# Designing a Nanobody Against an S-Ena Endospore Appendage

The target is an S-Ena type endospore appendage protein from Cohnella.

Target sequence: MDPGTRSPPVENASQLTEKECCGNFLIQENQTSPQLLWTMSPGLQAELTQVSLFNDTSSSGSIQMTIAGDRSSFVMQIEPGTTGTYTDRNIGSIHVALTGSKPGVAEGKYIVTAFFRLGERKSG

Starting nanobody, numbered sequentially along the chain: EVQLVESGGGTVQPGGSLRLSCEVSGTNVVVYPYGWDRQAPGKQRELVATISSNGRTNYADSVKGRFAISRDKDKNTVYLEMNNLKPEDTAVYYCDVRYVGVGSTTDEESWGQGTQVTVSS

Predicted complex (target, then binder):
Amino acid sequence: MDPGTRSPPVENASQLTEKECCGNFLIQENQTSPQLLWTMSPGLQAELTQVSLFNDTSSSGSIQMTIAGDRSSFVMQIEPGTTGTYTDRNIGSIHVALTGSKPGVAEGKYIVTAFFRLGERKSG
Amino acid sequence: EVQLVESGGGTVQPGGSLRLSCEVSGTNVVVYPYGWDRQAPGKQRELVATISSNGRTNYADSVKGRFAISRDKDKNTVYLEMNNLKPEDTAVYYCDVRYVGVGSTTDEESWGQGTQVTVSS
Repeated sequence: MDPGTRSPPVENASQLTEKECCGNFLIQENQTSPQLLWTMSPGLQAELTQVSLFNDTSSSGSIQMTIAGDRSSFVMQIEPGTTGTYTDRNIGSIHVALTGSKPGVAEGKYIVTAFFRLGERKSG
Repeated sequence: EVQLVESGGGTVQPGGSLRLSCEVSGTNVVVYPYGWDRQAPGKQRELVATISSNGRTNYADSVKGRFAISRDKDKNTVYLEMNNLKPEDTAVYYCDVRYVGVGSTTDEESWGQGTQVTVSS
């Protein structure tokens, strides 16, 4: 807490360890189930997780991205040629599916960045 | 559209066991976190158990060690196994799922009609 008069200018980044992964996705024609892009082990918990997903211009439609945590989830749609980004605590999994009833394909890229509290010196 | 249908309730004696089922349609059971709530007559609804999208489970103190939540991806079903049941477990049990969508200003929550569990004294 900064009791000062404005938002704290100092970030707490020096106390957090960043882990990043990225990948591609391909949703194929006739795929009926959401595709898992990323999951966190049940035994791990990040202080903050950010996902960024680019839906390629070649995709036939919007992608529904479902970002699920311990008790709730966030659902967003990402149009071809655009990027959706979401940040939250306790993100446990990320799934994607092509929206609409029309068969098609979708592809793109994603990045997931998770920030963990520095505690490694104590865990021994 | 997510739909939840609870079943498996009934009347049991104290110490007995029941397994509740929650059939999920409109989505995949591993995509969202799911929970079981209960509401006894004259009391507020309370959270009983949750299972997160990545498999982490949590329980209310009153049911730890006696209840177990699980899911079956192939049957698209969430379960609540209840053991060593007590009269205070008597309630209507609800399966729920909770999410916030793009453009929403409030949490969205879906739950079924509930299934009655009665533990006779």

Every structure and every effect on binding described here is a computed prediction, not a measurement.

## 1. Tyr32 to Phe and Pro33 to Gly

With Tyr32 to Phe and Pro33 to Gly in CDR1, the binder is predicted to fall far short of the starting design. Originally, Tyr32 rests on target Thr66, Ser73 and Val75, and Pro33 on the target loop from Asp70 to Ser72. The variant has no reliable binding pose. Phenylalanine drops only a hydroxyl, whereas glycine removes a whole side chain and loosens the backbone, so glycine is the likelier, though unproven, cause. The start remains the working design.

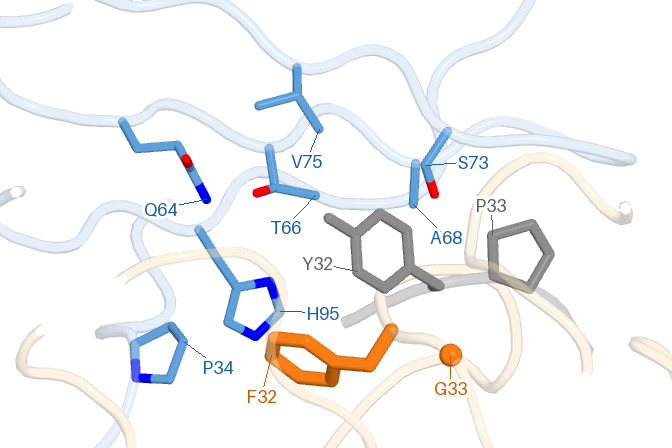
Tyr32 to Phe and Pro33 to Gly near target Thr66, Ser73 and Val75, with old side chains gray, new ones orange and target residues blue. The close-ups each come from a single predicted structure, whose polar contacts are dashed; the discussion ignores those that don't recur across predictions.

## 2. Arg56 to Tyr

The short version for Arg56 to Tyr in CDR2: much weaker predicted binding. The arginine forms a salt bridge with target Asp70 and hydrogen bonds to the backbone of target Pro42 and Leu44. With tyrosine, no credible complex emerges. A neutral, rigid ring probably cannot replace a long, positive side chain that serves an acid and backbone oxygens at once. Arg56 stays.

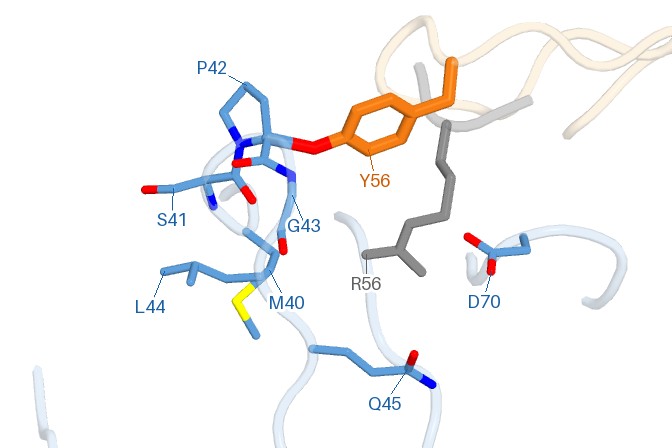
Arg56 to Tyr beside target Pro42, Leu44 and Asp70.

## 3. Tyr32 to Met and Arg98 to Leu

The binder receives Tyr32 to Met and, in CDR3, Arg98 to Leu. The predicted outcome is a steep decline. Arg98 lies close to the like charge of target Arg71, but it also packs against target Ser72 and pairs its backbone with Ser73. Any relief of repulsion is evidently not enough, since the variant finds no dependable pose. The loss of the ring at 32, the arginine or both may be responsible. Neither change is kept.

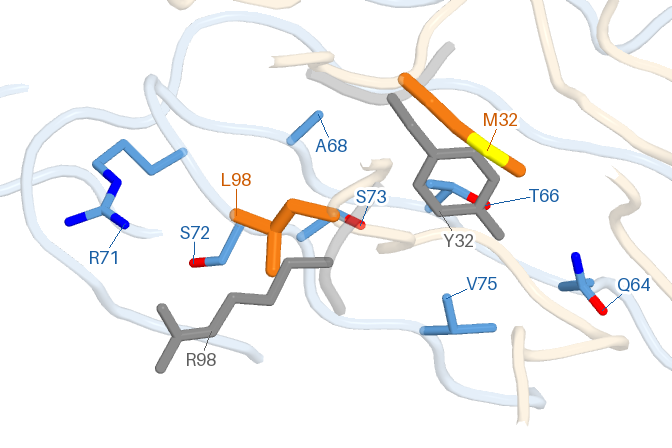
Arg98 to Leu and Tyr32 to Met, laid onto the earlier pose near target Arg71, Ser72, Ser73 and Val75.

## 4. Asn28 to Gly and Asn58 to Lys

When Asn28 to Gly and Asn58 to Lys are modeled, the complex is stabilized. Position 28 in CDR1 only grazes target Pro34, before and after. In CDR2, Asn58 has no lasting contact, whereas Lys58 forms a salt bridge with target Asp70. Binder Asp96 also pairs with target Arg71, and Val100 gains packing on target Ser73 and Val75, although Tyr32, Pro33 and Ser52 give up some contacts. Better charge pairing is a plausible explanation, but the glycine may contribute too. Both changes enter the working design.

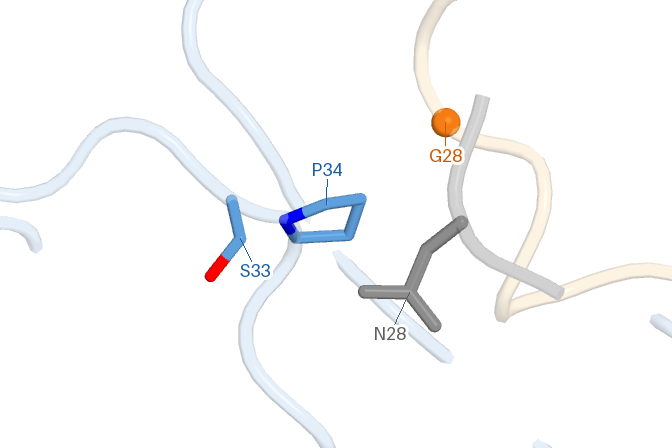
Asn28 to Gly near target Ser33 and Pro34.

## 5. Asn54 to Ser and Asp107 to His

With Asn54 to Ser and Asp107 to His, the binder is expected to underperform the working design by a wide margin. Asn54 in CDR2 hydrogen bonds to the backbone of target Met40 and lies against Gly92. Asp107 in CDR3 packs on target Ser72 and Ser73 and hydrogen bonds to the latter. The variant cannot be placed with confidence. Serine may be too short to reach, or histidine too bulky to fit. Both are discarded.

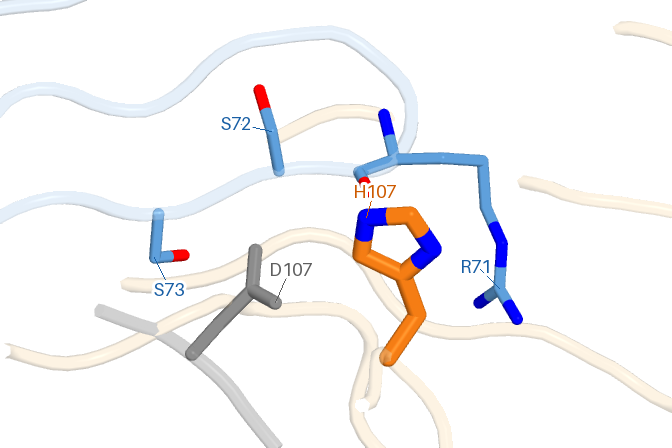
Asp107 to His, laid onto the earlier pose beside target Arg71, Ser72 and Ser73.

## 6. Pro33 to Leu

The short version for Pro33 to Leu: likely better binding, by prediction. Proline touches target Asp70 and Arg71, while leucine packs only on Arg71, and the whole pose shifts. Binder Val30 takes over from Val31 against target Thr66 and His95, and Tyr32 gains contact with target Ala68. The benefit seems to come from reseating CDR1, and proline's rigidity is evidently dispensable. Leu33 is carried forward.

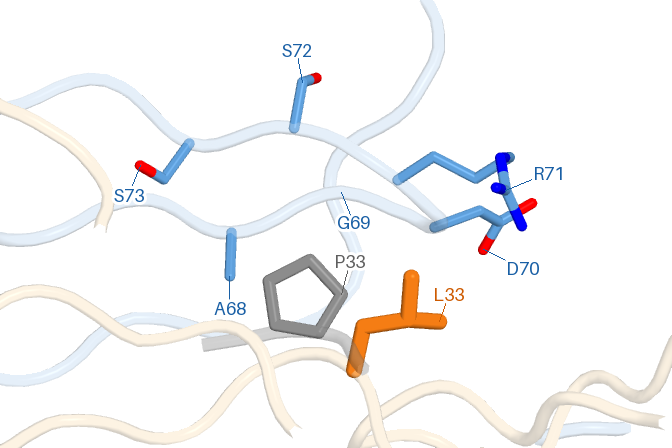
Pro33 to Leu against the target loop containing Asp70 and Arg71.

## 7. Ser53 to Asp and Thr105 to Asn

The next changes are Ser53 to Asp in CDR2 and Thr105 to Asn in CDR3. The computed outcome is an improvement. Aspartate retains the hydrogen bond that serine makes to target Ser93, and Asn105 brushes target Val75 and Gln77, where threonine has no steady partner. Binder Lys58 is no longer close to the like charge of target Arg71, and Val102 leaves target Pro34. Reduced repulsion may help, but these small differences do not clearly explain the gain. Both changes are adopted.

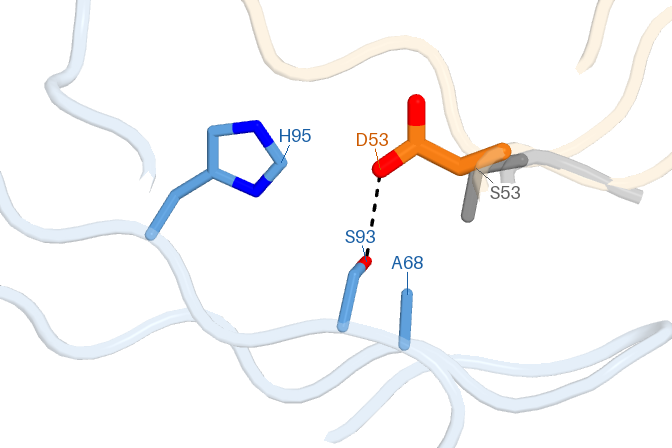
Ser53 to Asp near target Ser93 and His95.

## 8. Tyr32 to Phe and Thr106 to Glu

When Tyr32 to Phe and Thr106 to Glu are modeled, the complex is about as stable as before. Phenylalanine covers the same target residues as tyrosine (Ala68, Arg71, Ser72 and Ser73), suggesting that the hydroxyl adds little. Position 106 in CDR3 makes no regular contact with either side chain. Binder Arg56 picks up a hydrogen bond to the backbone of target Pro42, without evident benefit. The working design is unchanged.

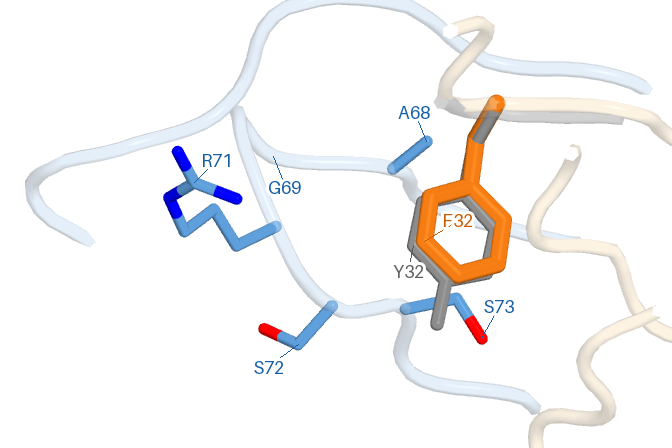
Tyr32 to Phe among target Ala68, Arg71, Ser72 and Ser73.

## 9. Val30 to Asp and Val102 to Lys

With Val30 to Asp and Val102 to Lys, the binder is predicted to do far worse than the working design. Val30 in CDR1 sits on target Pro34, Thr66 and His95, and Val102 in CDR3 on target Ala97. No convincing pose survives. Burying a charge without a partner costs favorable interactions with water, which could account for the result at either site. Both valines stay.

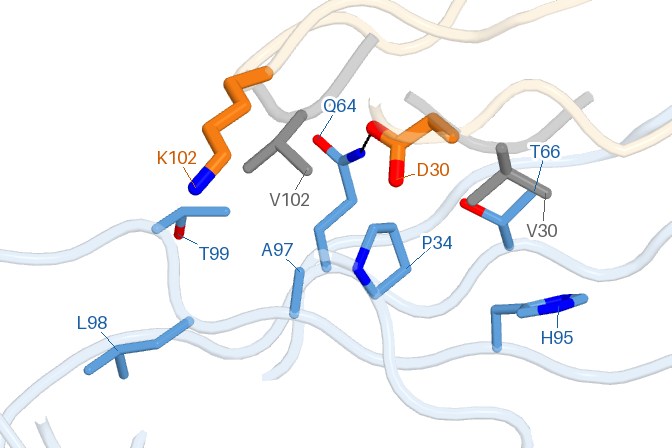
Val30 to Asp and Val102 to Lys near target Pro34, Thr66, His95 and Ala97.

## 10. Thr106 to Glu

The short version for Thr106 to Glu alone: likely no change in predicted binding. Neither residue engages the target consistently, so the added charge presumably stays in solvent. Read alongside variant 8, this implies that Tyr32 to Phe is also roughly neutral. Thr106 is retained.

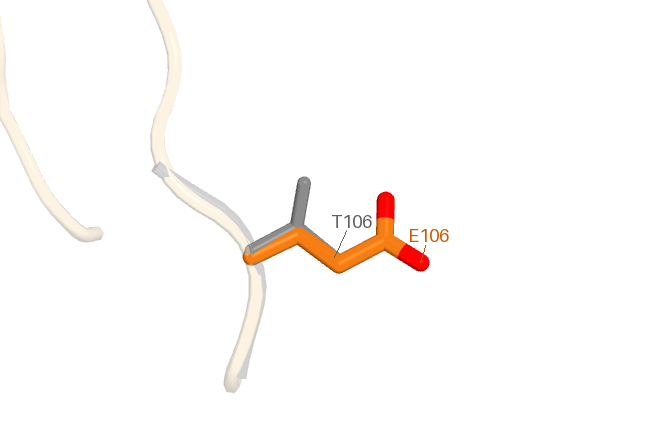
Thr106 to Glu, with no target residue near enough to be drawn.

## 11. Asn105 to Thr and Asp107 to Asn

CDR3 receives Asn105 to Thr and Asp107 to Asn. The predicted outcome is essentially no change. Thr105 still grazes target Val75, though no longer Gln77, and Asn107 keeps the hydrogen bond to target Ser73. Position 107 thus appears to need a compact hydrogen-bonding group more than a charge. The harmless return to threonine also hints that Asp53 supplies the gain in variant 7. Neither change is taken up.

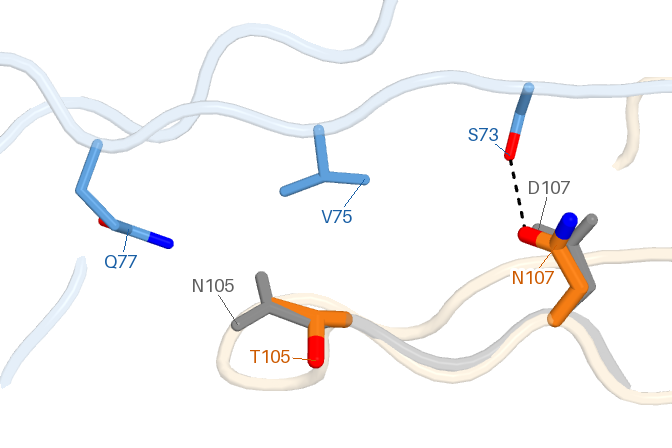
Asp107 to Asn and Asn105 to Thr near target Ser73, Val75 and Gln77.

## 12. Tyr32 to Asn and Leu33 to Phe

When Tyr32 to Asn and Leu33 to Phe are modeled, the stability of the complex hardly moves. Asn32 loses the ring's contact with target Ala68 but hydrogen bonds to target Ser73 and the backbone of Gly69 and Ser72. Phe33 leans on target Arg71 as leucine does, and binder Val100 and Asp107 gain contacts. Polar bonds apparently can compensate for ring packing here, at least alongside Phe33. The working design stands.

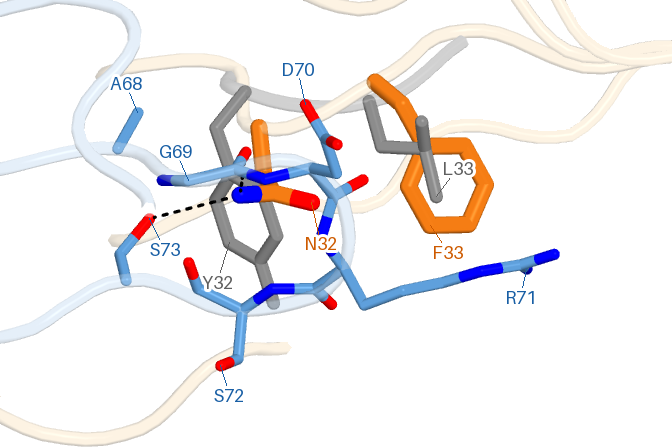
Tyr32 to Asn and Leu33 to Phe beside target Gly69, Arg71, Ser72 and Ser73.

## 13. Gly28 to Ser and Arg56 to Ala

With Gly28 to Ser and Arg56 to Ala, the binder is predicted to underperform the working design. Ser28, like glycine, only skims target Thr32 and Pro34. Ala56 keeps a faint contact with target Pro42 but loses the salt bridge to Asp70 and the hydrogen bonds to Gln45 and the Leu44 backbone. Given variant 2, the missing arginine is the probable cause. Both changes are dropped.

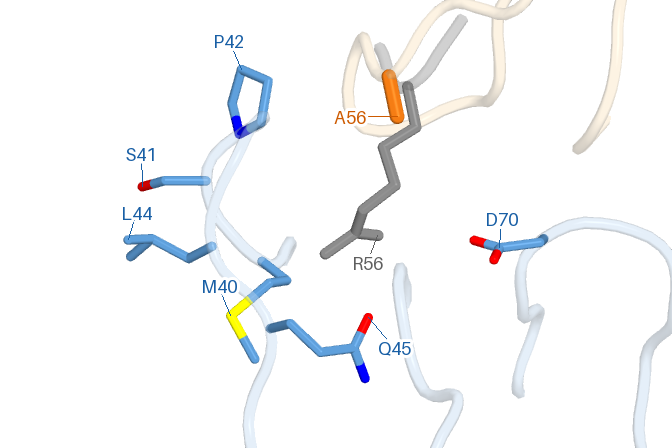
Arg56 to Ala near target Pro42, Leu44, Gln45 and Asp70.

## 14. Gly28 to Asp and Asp53 to Tyr

The short version for Gly28 to Asp and Asp53 to Tyr: binding is expected to stay about the same. Asp28 turns a glancing contact into a backbone hydrogen bond with target Thr32. Tyr53 exchanges the hydrogen bond to target Ser93 for packing on Leu36, Ser93 and His95. There seems to be room for a ring, but gains and losses may cancel. Gly28 and Asp53 remain.

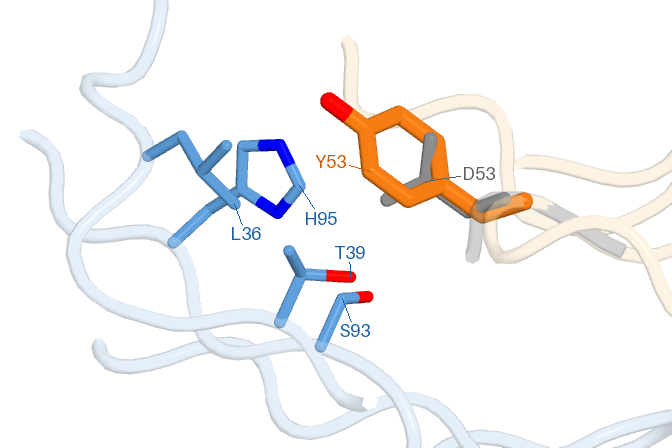
Asp53 to Tyr near target Leu36, Ser93 and His95.

## 15. Tyr32 to Phe and Ser52 to Thr

The binder receives Tyr32 to Phe and, in CDR2, Ser52 to Thr. The modeled outcome is an improvement. Phe32 stays on target Ala68, Ser72 and Ser73 but leaves Arg71. Ser52 scarcely reaches target Asp70, whereas threonine, with its extra methyl group, packs against it. Binder Arg56 and Asp107 gain hydrogen bonds to the backbone of target Pro42 and Ser73, respectively, and Asn105 settles on target Val75. Since Phe32 appears neutral in variant 8, threonine is the likelier source, although it is not tested alone. Both changes are kept.

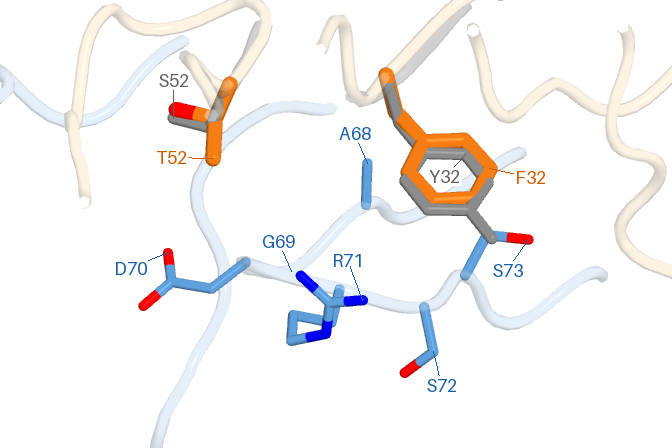
Tyr32 to Phe and Ser52 to Thr near target Ala68, Asp70, Ser72 and Ser73.

## What the target favors

Variant 15 is the best design overall, with a confidently modeled interface and far better predicted binding than the start. It carries Gly28, Phe32, Leu33, Thr52, Asp53, Lys58 and Asn105.

Final sequence: EVQLVESGGGTVQPGGSLRLSCEVSGTGVVVFLYGWDRQAPGKQRELVATITDNGRTKYADSVKGRFAISRDKDKNTVYLEMNNLKPEDTAVYYCDVRYVGVGSNTDEESWGQGTQVTVSS

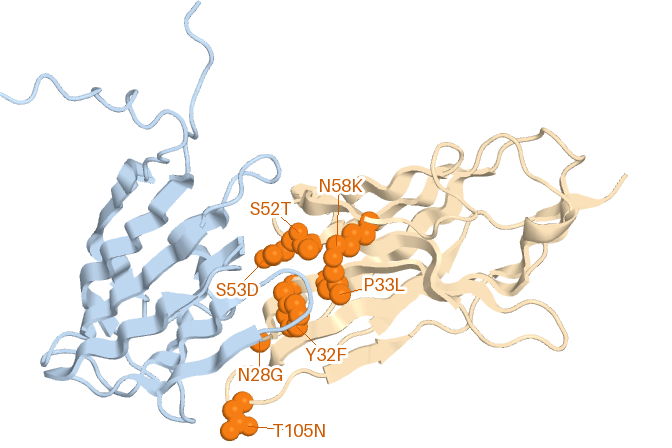
The final complex, with the target pale blue, the binder pale orange and side chains that differ from the start as orange spheres.

The predictions favor a CDR2 built around Arg56, which links target Asp70 to the loop from Pro42 to Gln45. Beside it, they favor threonine at 52 against Asp70, asparagine at 54 for the Met40 backbone, and aspartate at 53 for Ser93, though tyrosine also fits there. Lys58 arrives with a predicted gain, but its salt bridge is not among the final contacts.

In CDR1, they favor a small nonpolar residue at 30 on target Pro34, Thr66 and His95, a ring or a hydrogen-bonding asparagine at 32, and leucine over proline at 33. In CDR3, Arg98 bonds to the backbone of target Arg71, Val100 covers Val75, Val102 covers Ala97 and Thr99, and the backbone of Gly101, Gly103 and Ser104 bonds to Gln64. Aspartate or asparagine at 107 suits target Ser73, while positions 28 and 106 appear permissive.

The clearest thing to avoid is replacing Arg56. The predictions also disfavor charging the valines at 30 and 102, as well as Gly33 with Phe32, Met32 with Leu98, and Ser54 with His107, although these paired changes leave the individual culprits uncertain.